Designing a nanobody against mitochondrial ATP synthase subunit gamma

The target, ATP synthase subunit gamma from Arabidopsis thaliana: ISTQVVRNRMKSVKNIQKITKAMKMVAASKLRAVQGRAENSRGLWQPFTALLGDNPSIDVKKSVVVTLSSDKGLCGGINSTVVKVSRALYKLNAGPEKEVQFVIVGEKAKAIMFRDSKNDIVLSVTELNKNPLNYAQVSVLADDILKNVEFDALRIVYNKFHSVVAFLPTVSTVLSPEIIEKESEIGGKLGELDSYEIEGGETKGEILQNLAEFQFSCVMFNAVLENACSEMGARMSAMDSSSRNAGEMLDRLTLTYNRTRQASITTELIEIISGASALEAAK

The starting nanobody: EVQLVESGGGVVQPGRSLRLSCAASGFTFSDYTMHWVRQAPGKGLEWIGNIYHSGSTFYNPSLKSLVTISRDDSTNTLYLQMNSLRAEDTAIYYCARYPKYYSWSGRETFDYWGKGTLVTVSS

Co-folded model of the target and the binder:
Amino acid sequence: ISTQVVRNRMKSVKNIQKITKAMKMVAASKLRAVQGRAENSRGLWQPFTALLGDNPSIDVKKSVVVTLSSDKGLCGGINSTVVKVSRALYKLNAGPEKEVQFVIVGEKAKAIMFRDSKNDIVLSVTELNKNPLNYAQVSVLADDILKNVEFDALRIVYNKFHSVVAFLPTVSTVLSPEIIEKESEIGGKLGELDSYEIEGGETKGEILQNLAEFQFSCVMFNAVLENACSEMGARMSAMDSSSRNAGEMLDRLTLTYNRTRQASITTELIEIISGASALEAAK
Amino acid sequence: EVQLVESGGGVVQPGRSLRLSCAASGFTFSDYTMHWVRQAPGKGLEWIGNIYHSGSTFYNPSLKSLVTISRDDSTNTLYLQMNSLRAEDTAIYYCARYPKYYSWSGRETFDYWGKGTLVTVSS
Repeated sequence: ISTQVVRNRMKSVKNIQKITKAMKMVAASKLRAVQGRAENSRGLWQPFTALLGDNPSIDVKKSVVVTLSSDKGLCGGINSTVVKVSRALYKLNAGPEKEVQFVIVGEKAKAIMFRDSKNDIVLSVTELNKNPLNYAQVSVLADDILKNVEFDALRIVYNKFHSVVAFLPTVSTVLSPEIIEKESEIGGKLGELDSYEIEGGETKGEILQNLAEFQFSCVMFNAVLENACSEMGARMSAMDSSSRNAGEMLDRLTLTYNRTRQASITTELIEIISGASALEAAK
Repeated sequence: EVQLVESGGGVVQPGRSLRLSCAASGFTFSDYTMHWVRQAPGKGLEWIGNIYHSGSTFYNPSLKSLVTISRDDSTNTLYLQMNSLRAEDTAIYYCARYPKYYSWSGRETFDYWGKGTLVTVSS
């Protein structure tokens, strides 16, 4: 191995280190821009969920798993984790006369699941996060799902953000307005709604429908924001690890360079001494 | 190529019934949620209802008692049955397909539409 080959590898590794450090800082900037919004969105829908229910164990005939993933990679295990949880939910909810379908948000989960779950995908949306996320954008997606995907229960799978080093795979369950109304008739939590005065001439059913739609859009908005935060945090961690590994490799290459350079000098001296010895013997 | 072709329109008397058809080709019809939409003269688009790939339907509440949507996946045909027609039901009727895969920047409510079929309800 020549010293020039080692030097060229050192230069390549140093460039990789610079690039991964820059990618870490971009991810940190993007995380800071969205983190407060994700945290603030956590409280918007909780009272409605307490009223309407989010029973994850409810036995329904039609379950839809909404898998939230990123469009870009290099973010650790964010995408493989939501796919694993989504597949587990499929197994838990599938059965005789029970149907499970997928709604996939993001290119990365689509690519993984397209290979073996293509027939179960009812909707796939990419590039949602291409422009800055806002509630109006996510509410349009929520409306698309409500109007075009048949479900009794939605299981929204995402990575809830805790810190740049920790995210939690999370499943949020939202019930269809039909199921919520049915549970109310059996004596569910909606009795509290009956104690409130209803204004404006709307029926109880119309109010329930509107509340359920609002709940779903808020849960989706929070889930999308949470997953975006977790993506950026995981990308920071992945880039930090890559940069540290590049630094360690550079250290080892420096030692190799010094040894190779020293071995080359030693070999040259041996050749000079050997050549001098051959000339004297010929004498 | 995806094609949707409506038929069955024409002039009908008030109180009569009419069945519209939409022939689909160029895609796996049974995989898609299909919709009917109409546009009365001088008015905007009005959504009539949908039919899921399962055969279940969901209707505009204002039209629920007047219409029935069905599909025949063996002939790739979508149907709209309209009963007790009124003058206000005069419109161009379109069938439309909801996309299964899309990128957000290229989002449209429906990715393919038929040319429409005119229904005129007059005495």

The site spans a target strand from Leu123 to Thr126, a helix running from Gln137 to Asn148, and adjoining loops bearing Glu127 and Glu150. Numbering is sequential along each chain, and residues are the binder's unless marked as the target's. All structures are computed, and each effect comes from comparing predicted interfaces rather than from measurement. Every trial modifies the incumbent, the best design so far.

1. What does p.His35Ser + p.Tyr102Trp do in CDR1 and CDR3? It is expected to reduce affinity sharply. Ser35 loses the histidine's hydrogen bond to target Asn148. Trp102 keeps the backbone pairing with the target strand but lacks the hydroxyl that bonded to target Asp144, and Arg107 loses its salt bridge to that aspartate. Either replacement could be responsible, and neither is kept.

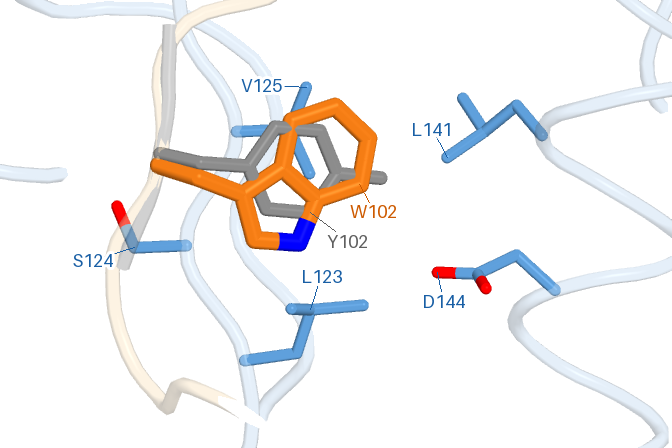
The p.Tyr102Trp replacement, with the old side chain gray, the new one orange, and target residues including Leu123, Val125 and Asp144 blue. Each close-up shows one of several predicted models, with close polar atoms joined by dashes; only those that persist from model to model count as bonds in the text.

2. How does p.Tyr98Phe + p.Thr109Val fare in CDR3? The pair is expected to enhance affinity and becomes the incumbent. Phe98 rests against target Leu123, Asp144 and Asn148 just as tyrosine did, while position 109 stays off the target. Shedding a hydroxyl may make the ring easier to bury, though this trial cannot separate the replacements.

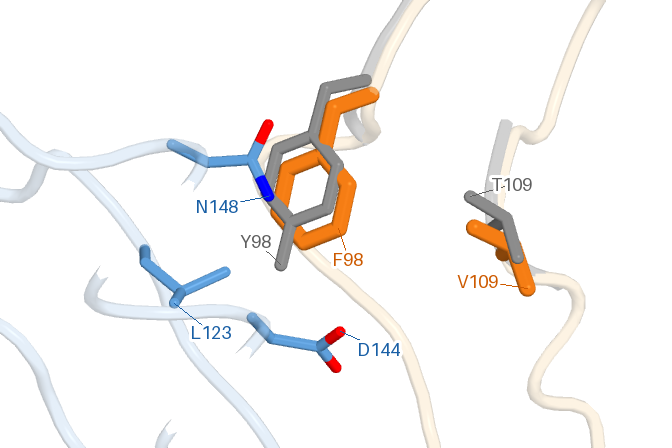
The p.Tyr98Phe + p.Thr109Val replacements with target Leu123, Asp144 and Asn148.

3. What follows from p.Asn60Asp + p.Glu108Thr + p.Val109Thr, in the framework and CDR3? Predicted affinity is about the same, so the incumbent stays. None of these positions holds a lasting contact before or after, which probably explains the tolerance, although His35 now touches target Lys147.

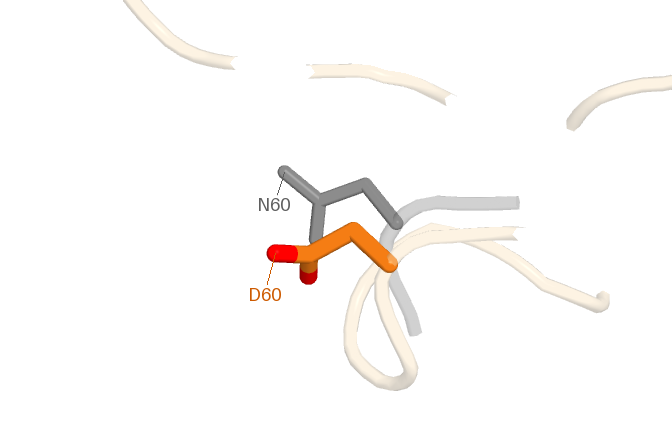
The p.Asn60Asp replacement, with no target residue near enough to draw.

4. What happens when p.Ser30Asp + p.His53Arg + p.Ser103Lys + p.Ser105Glu alters all three CDRs? The set is expected to enhance affinity slightly and is carried forward. Lys103 adds a salt bridge to target Glu127, whereas Glu105 gives up serine's hydrogen bond to it. Trp104 gains contact with target Val125. Position 53 still only grazes the target and position 30 stays clear of it. No single replacement can be credited.

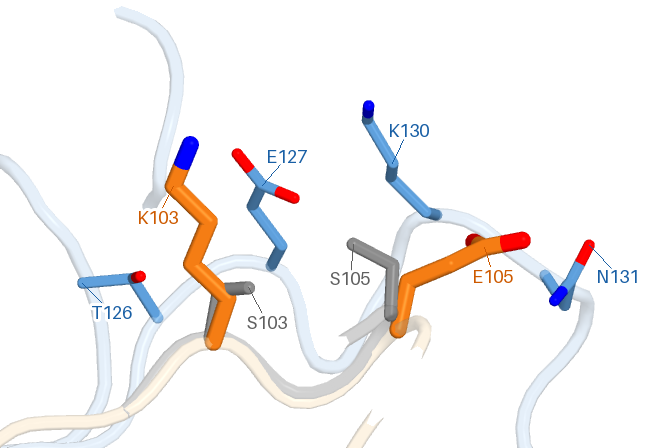
The p.Ser103Lys + p.Ser105Glu replacements with target Glu127, Lys130 and Asn131.

5. Where does p.Tyr52Val + p.Ser54His + p.Lys100Ser + p.Lys103Tyr, in CDR2 and CDR3, lead? It is expected to reduce affinity greatly and is discarded. In the incumbent, Tyr52 lies across target residues Lys147 to Glu150, Ser54 bonds to target Glu150, the Lys100 backbone pairs with target Ser124, and Lys103 meets target Glu127. The variant cannot be placed reliably on the target, so its contacts cannot tell us which change matters.

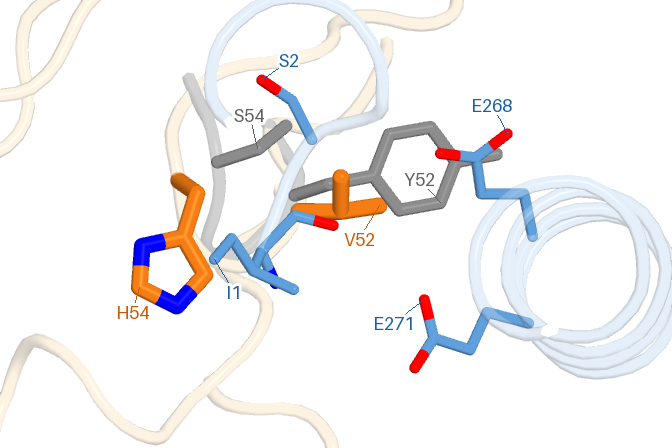
The p.Tyr52Val + p.Ser54His replacements, with the old binder laid onto the new pose near target Ile1, Ser2, Glu268 and Glu271.

6. What about p.Lys103Ser + p.Glu105Ser + p.Val109Ser in CDR3? Affinity is expected to hold roughly steady, and the incumbent remains. Both restored serines hydrogen-bond to target Glu127, plausibly making up for the lost salt bridge. Trp104 loses contact with target Val125, Arg107 gains it with target Val140, and Ser109 stays unengaged.

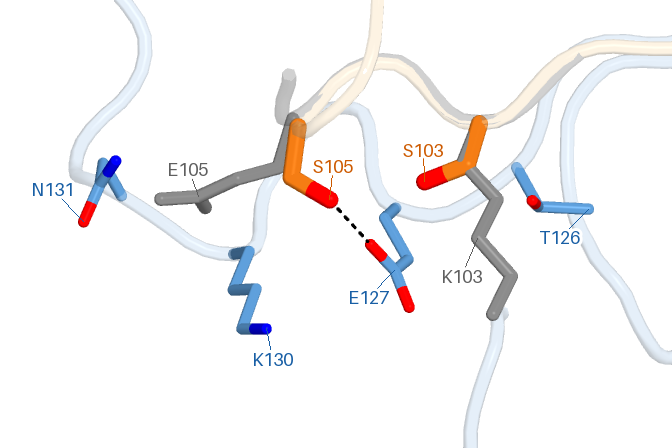
The p.Lys103Ser + p.Glu105Ser replacements with target Glu127, Lys130 and Asn131.

7. What does p.Val109Thr do alone in CDR3? It leaves predicted affinity essentially unchanged and is not adopted. Neither side chain engages the target, and a new hydrogen bond from Glu105 to target Asn131 brings no evident benefit. This suggests that Phe98 supplies the gain in trial 2.

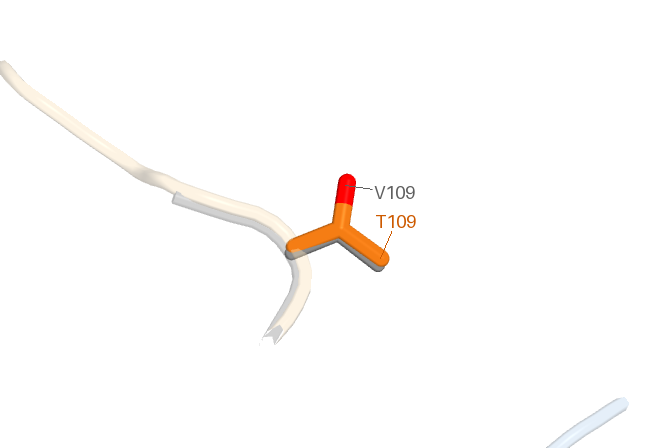
The p.Val109Thr replacement, with no target residue within drawing range.

8. How does the design respond to p.Tyr52Val + p.Phe98Thr + p.Tyr101Gln + p.Trp104Met in CDR2 and CDR3? Exchanging these aromatics is expected to reduce affinity steeply, so the incumbent stands. Val52 retains only target Asn148 from tyrosine's broad footprint, and Thr98 scarcely reaches that residue. Thr33 and His35 lose their hydrogen bonds to it too. Met104 keeps its backbone pairing but loses target Leu141, while Gln101 preserves its packing and adds a bond to target Lys110. The smaller side chains probably fill the site less well, but their shares of the loss are unknown.

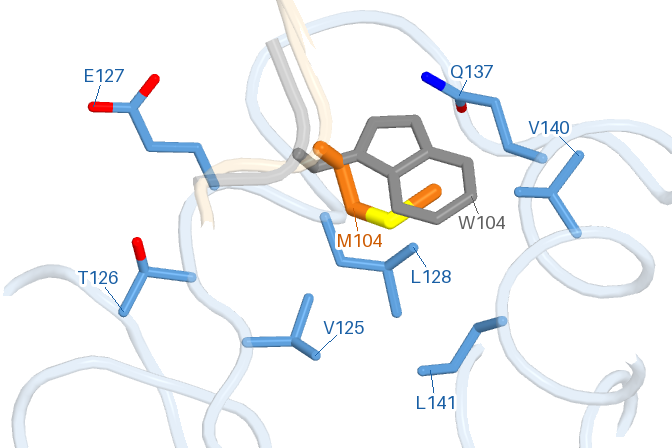
The p.Trp104Met replacement with target residues including Leu128, Gln137, Val140 and Leu141.

9. What comes of p.Lys103Ser + p.Glu105Ser + p.Gly106Asn + p.Val109Thr in CDR3? This combination is expected to enhance affinity slightly and becomes the incumbent. As in trial 6, serine hydrogen bonds replace the salt bridge to target Glu127. Positions 106 and 109 have no persistent partner on the target before or after, so the contacts leave the small gain unexplained.

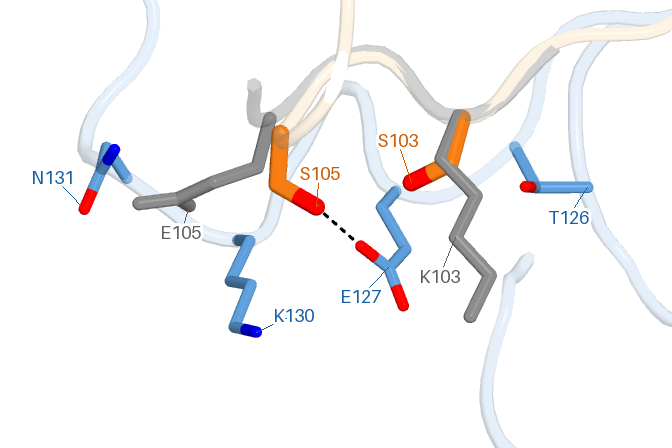
The p.Lys103Ser + p.Glu105Ser replacements beside target Thr126, Glu127, Lys130 and Asn131.

10. What is the effect of p.Phe98Leu alone in CDR3? It is expected to reduce affinity sharply, and Phe98 stays. Leucine still touches target Asn148 but loses target Leu123 and Asp144. His35 also loses its bond to target Asn148, and gains elsewhere, including a salt bridge from Arg53 to target Glu99, do not compensate. Hydrophobicity alone seems insufficient: a flat ring may both fill this space and support the neighbouring hydrogen bond.

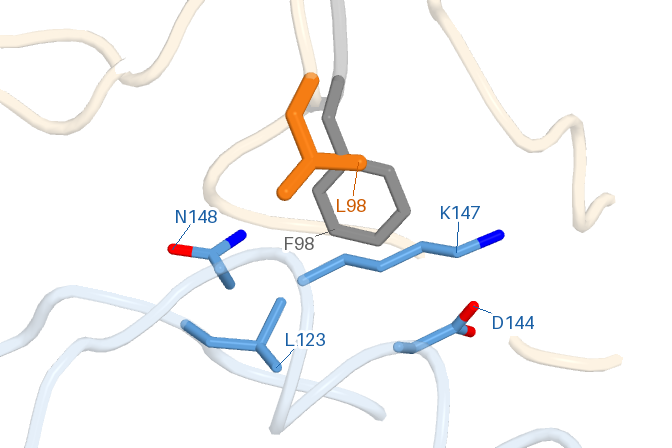
The p.Phe98Leu replacement with target Leu123, Asp144, Lys147 and Asn148.

11. How does p.Ser54Thr + p.Asn106Gly, in CDR2 and CDR3, compare? Expected affinity barely moves, and the incumbent is retained. Threonine offers a hydroxyl as serine does and keeps the hydrogen bond to target Glu150. Position 106 remains out of contact, and the result cautions against crediting Asn106 for trial 9.

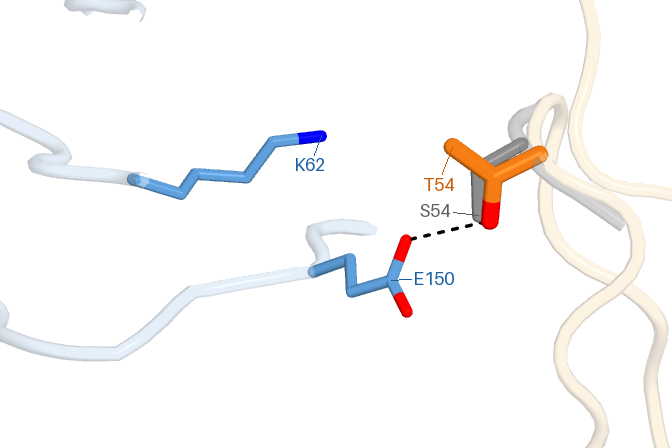
The p.Ser54Thr replacement with target Lys62 and Glu150.

12. What does p.Phe98Gln + p.Tyr102Lys mean for CDR3? The pair is expected to reduce affinity greatly and is dropped. Gln98 trades the ring's packing for a hydrogen bond to target Asn148, while Thr33 and His35 lose theirs. Lys102 maintains the backbone pairing but loses target Val125 and, despite its positive charge, forms no salt bridge to replace tyrosine's bond to target Asp144. Flexible polar chains appear to be poor substitutes for rings at one or both positions.

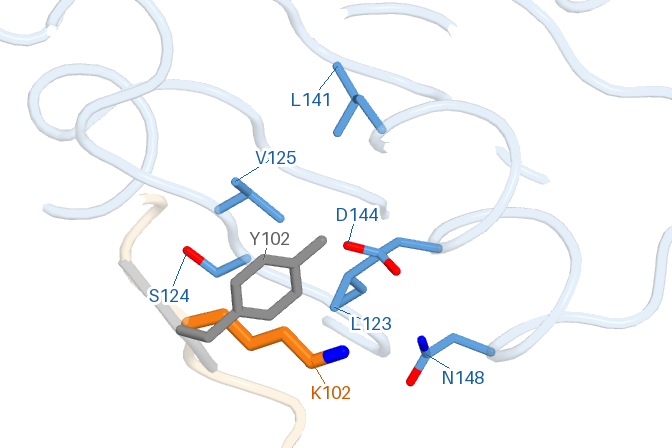
The p.Tyr102Lys replacement with target residues including Leu123, Val125 and Asp144.

13. What happens in the framework with p.Leu63Val + p.Ser65Gly? No appreciable change in affinity is expected, and the incumbent continues. Both positions lie outside the interface before and after, which probably explains why smaller residues are tolerated.

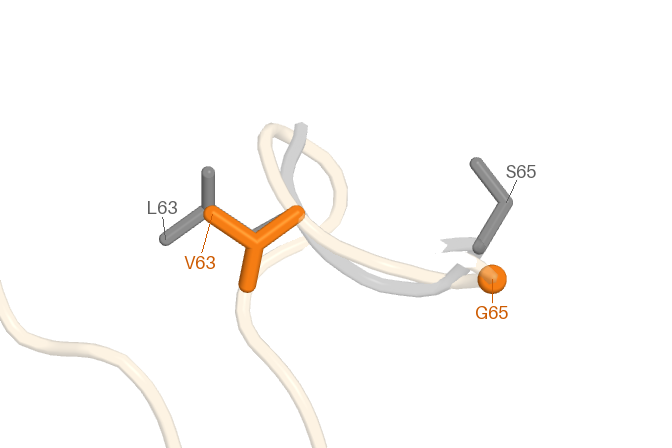
The p.Leu63Val + p.Ser65Gly replacements, with no target residue close enough to show.

14. How does p.Asp31Glu + p.Asn106Gly, in CDR1 and CDR3, turn out? It is expected to reduce affinity and is set aside. Neither position makes a stable contact in either form, and Tyr101 even gains contact with target Lys118, so the contacts do not explain the loss. Gly106 is tolerated in trial 11, which casts suspicion on Glu31 without isolating it.

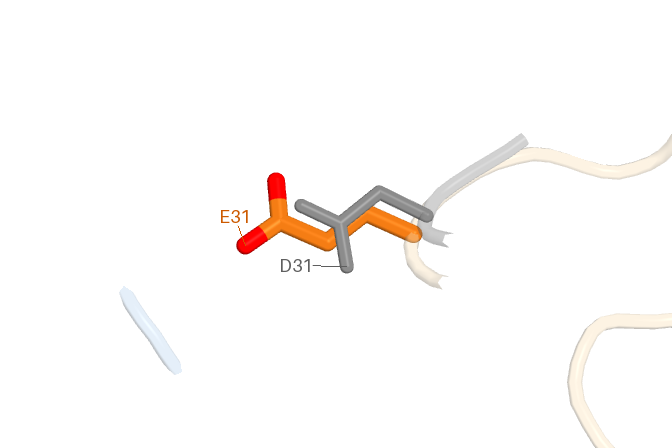
The p.Asp31Glu replacement, with no target residue near enough to appear.

The best design overall comes from trial 9. It differs from the start by p.Ser30Asp + p.His53Arg + p.Tyr98Phe + p.Gly106Asn, a set that is expected to enhance affinity greatly, and its interface is modelled with confidence.

Its sequence: EVQLVESGGGVVQPGRSLRLSCAASGFTFDDYTMHWVRQAPGKGLEWIGNIYRSGSTFYNPSLKSLVTISRDDSTNTLYLQMNSLRAEDTAIYYCARFPKYYSWSNRETFDYWGKGTLVTVSS

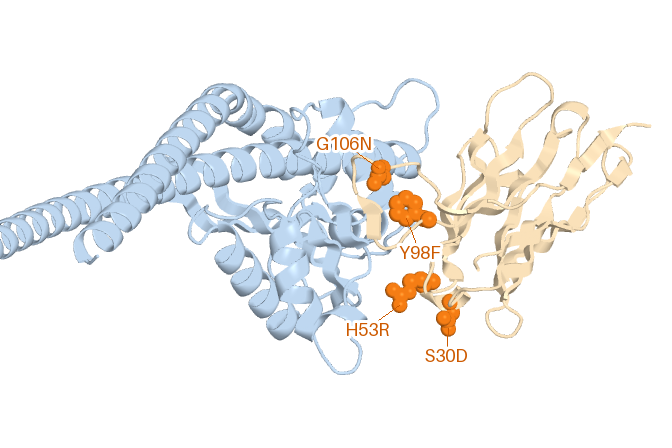
The whole final complex, with the target pale blue, the binder pale orange and side chains that differ from the start as orange spheres.

The predictions favor a CDR3 that pairs its backbone with target Ser124 and Thr126 through positions 100, 102 and 104, while presenting aromatic side chains to the strand and helix. The clearest preference is for a ring at 98, probably best as phenylalanine, against target Leu123, Asp144 and Asn148. Combined replacements also support tyrosine at 102, for its packing and its bond to target Asp144, and tryptophan at 104 against target Leu128, Val140 and Leu141.

Around this core, the favored designs keep Thr33 and His35 bonded to target Asn148, and Tyr52 spread over the end of the helix. Small hydroxyl side chains at 54 and 56 suit target Glu150, and Arg107 complements target Asp144. Target Glu127 accepts either serines at 103 and 105 or a lysine at 103. Positions 60, 63, 65, 108 and 109 tolerate the replacements tried. The predictions argue against trading the core aromatics for smaller or more flexible side chains, or disturbing the hydrogen bonds around target Asn148, even when new contacts appear elsewhere.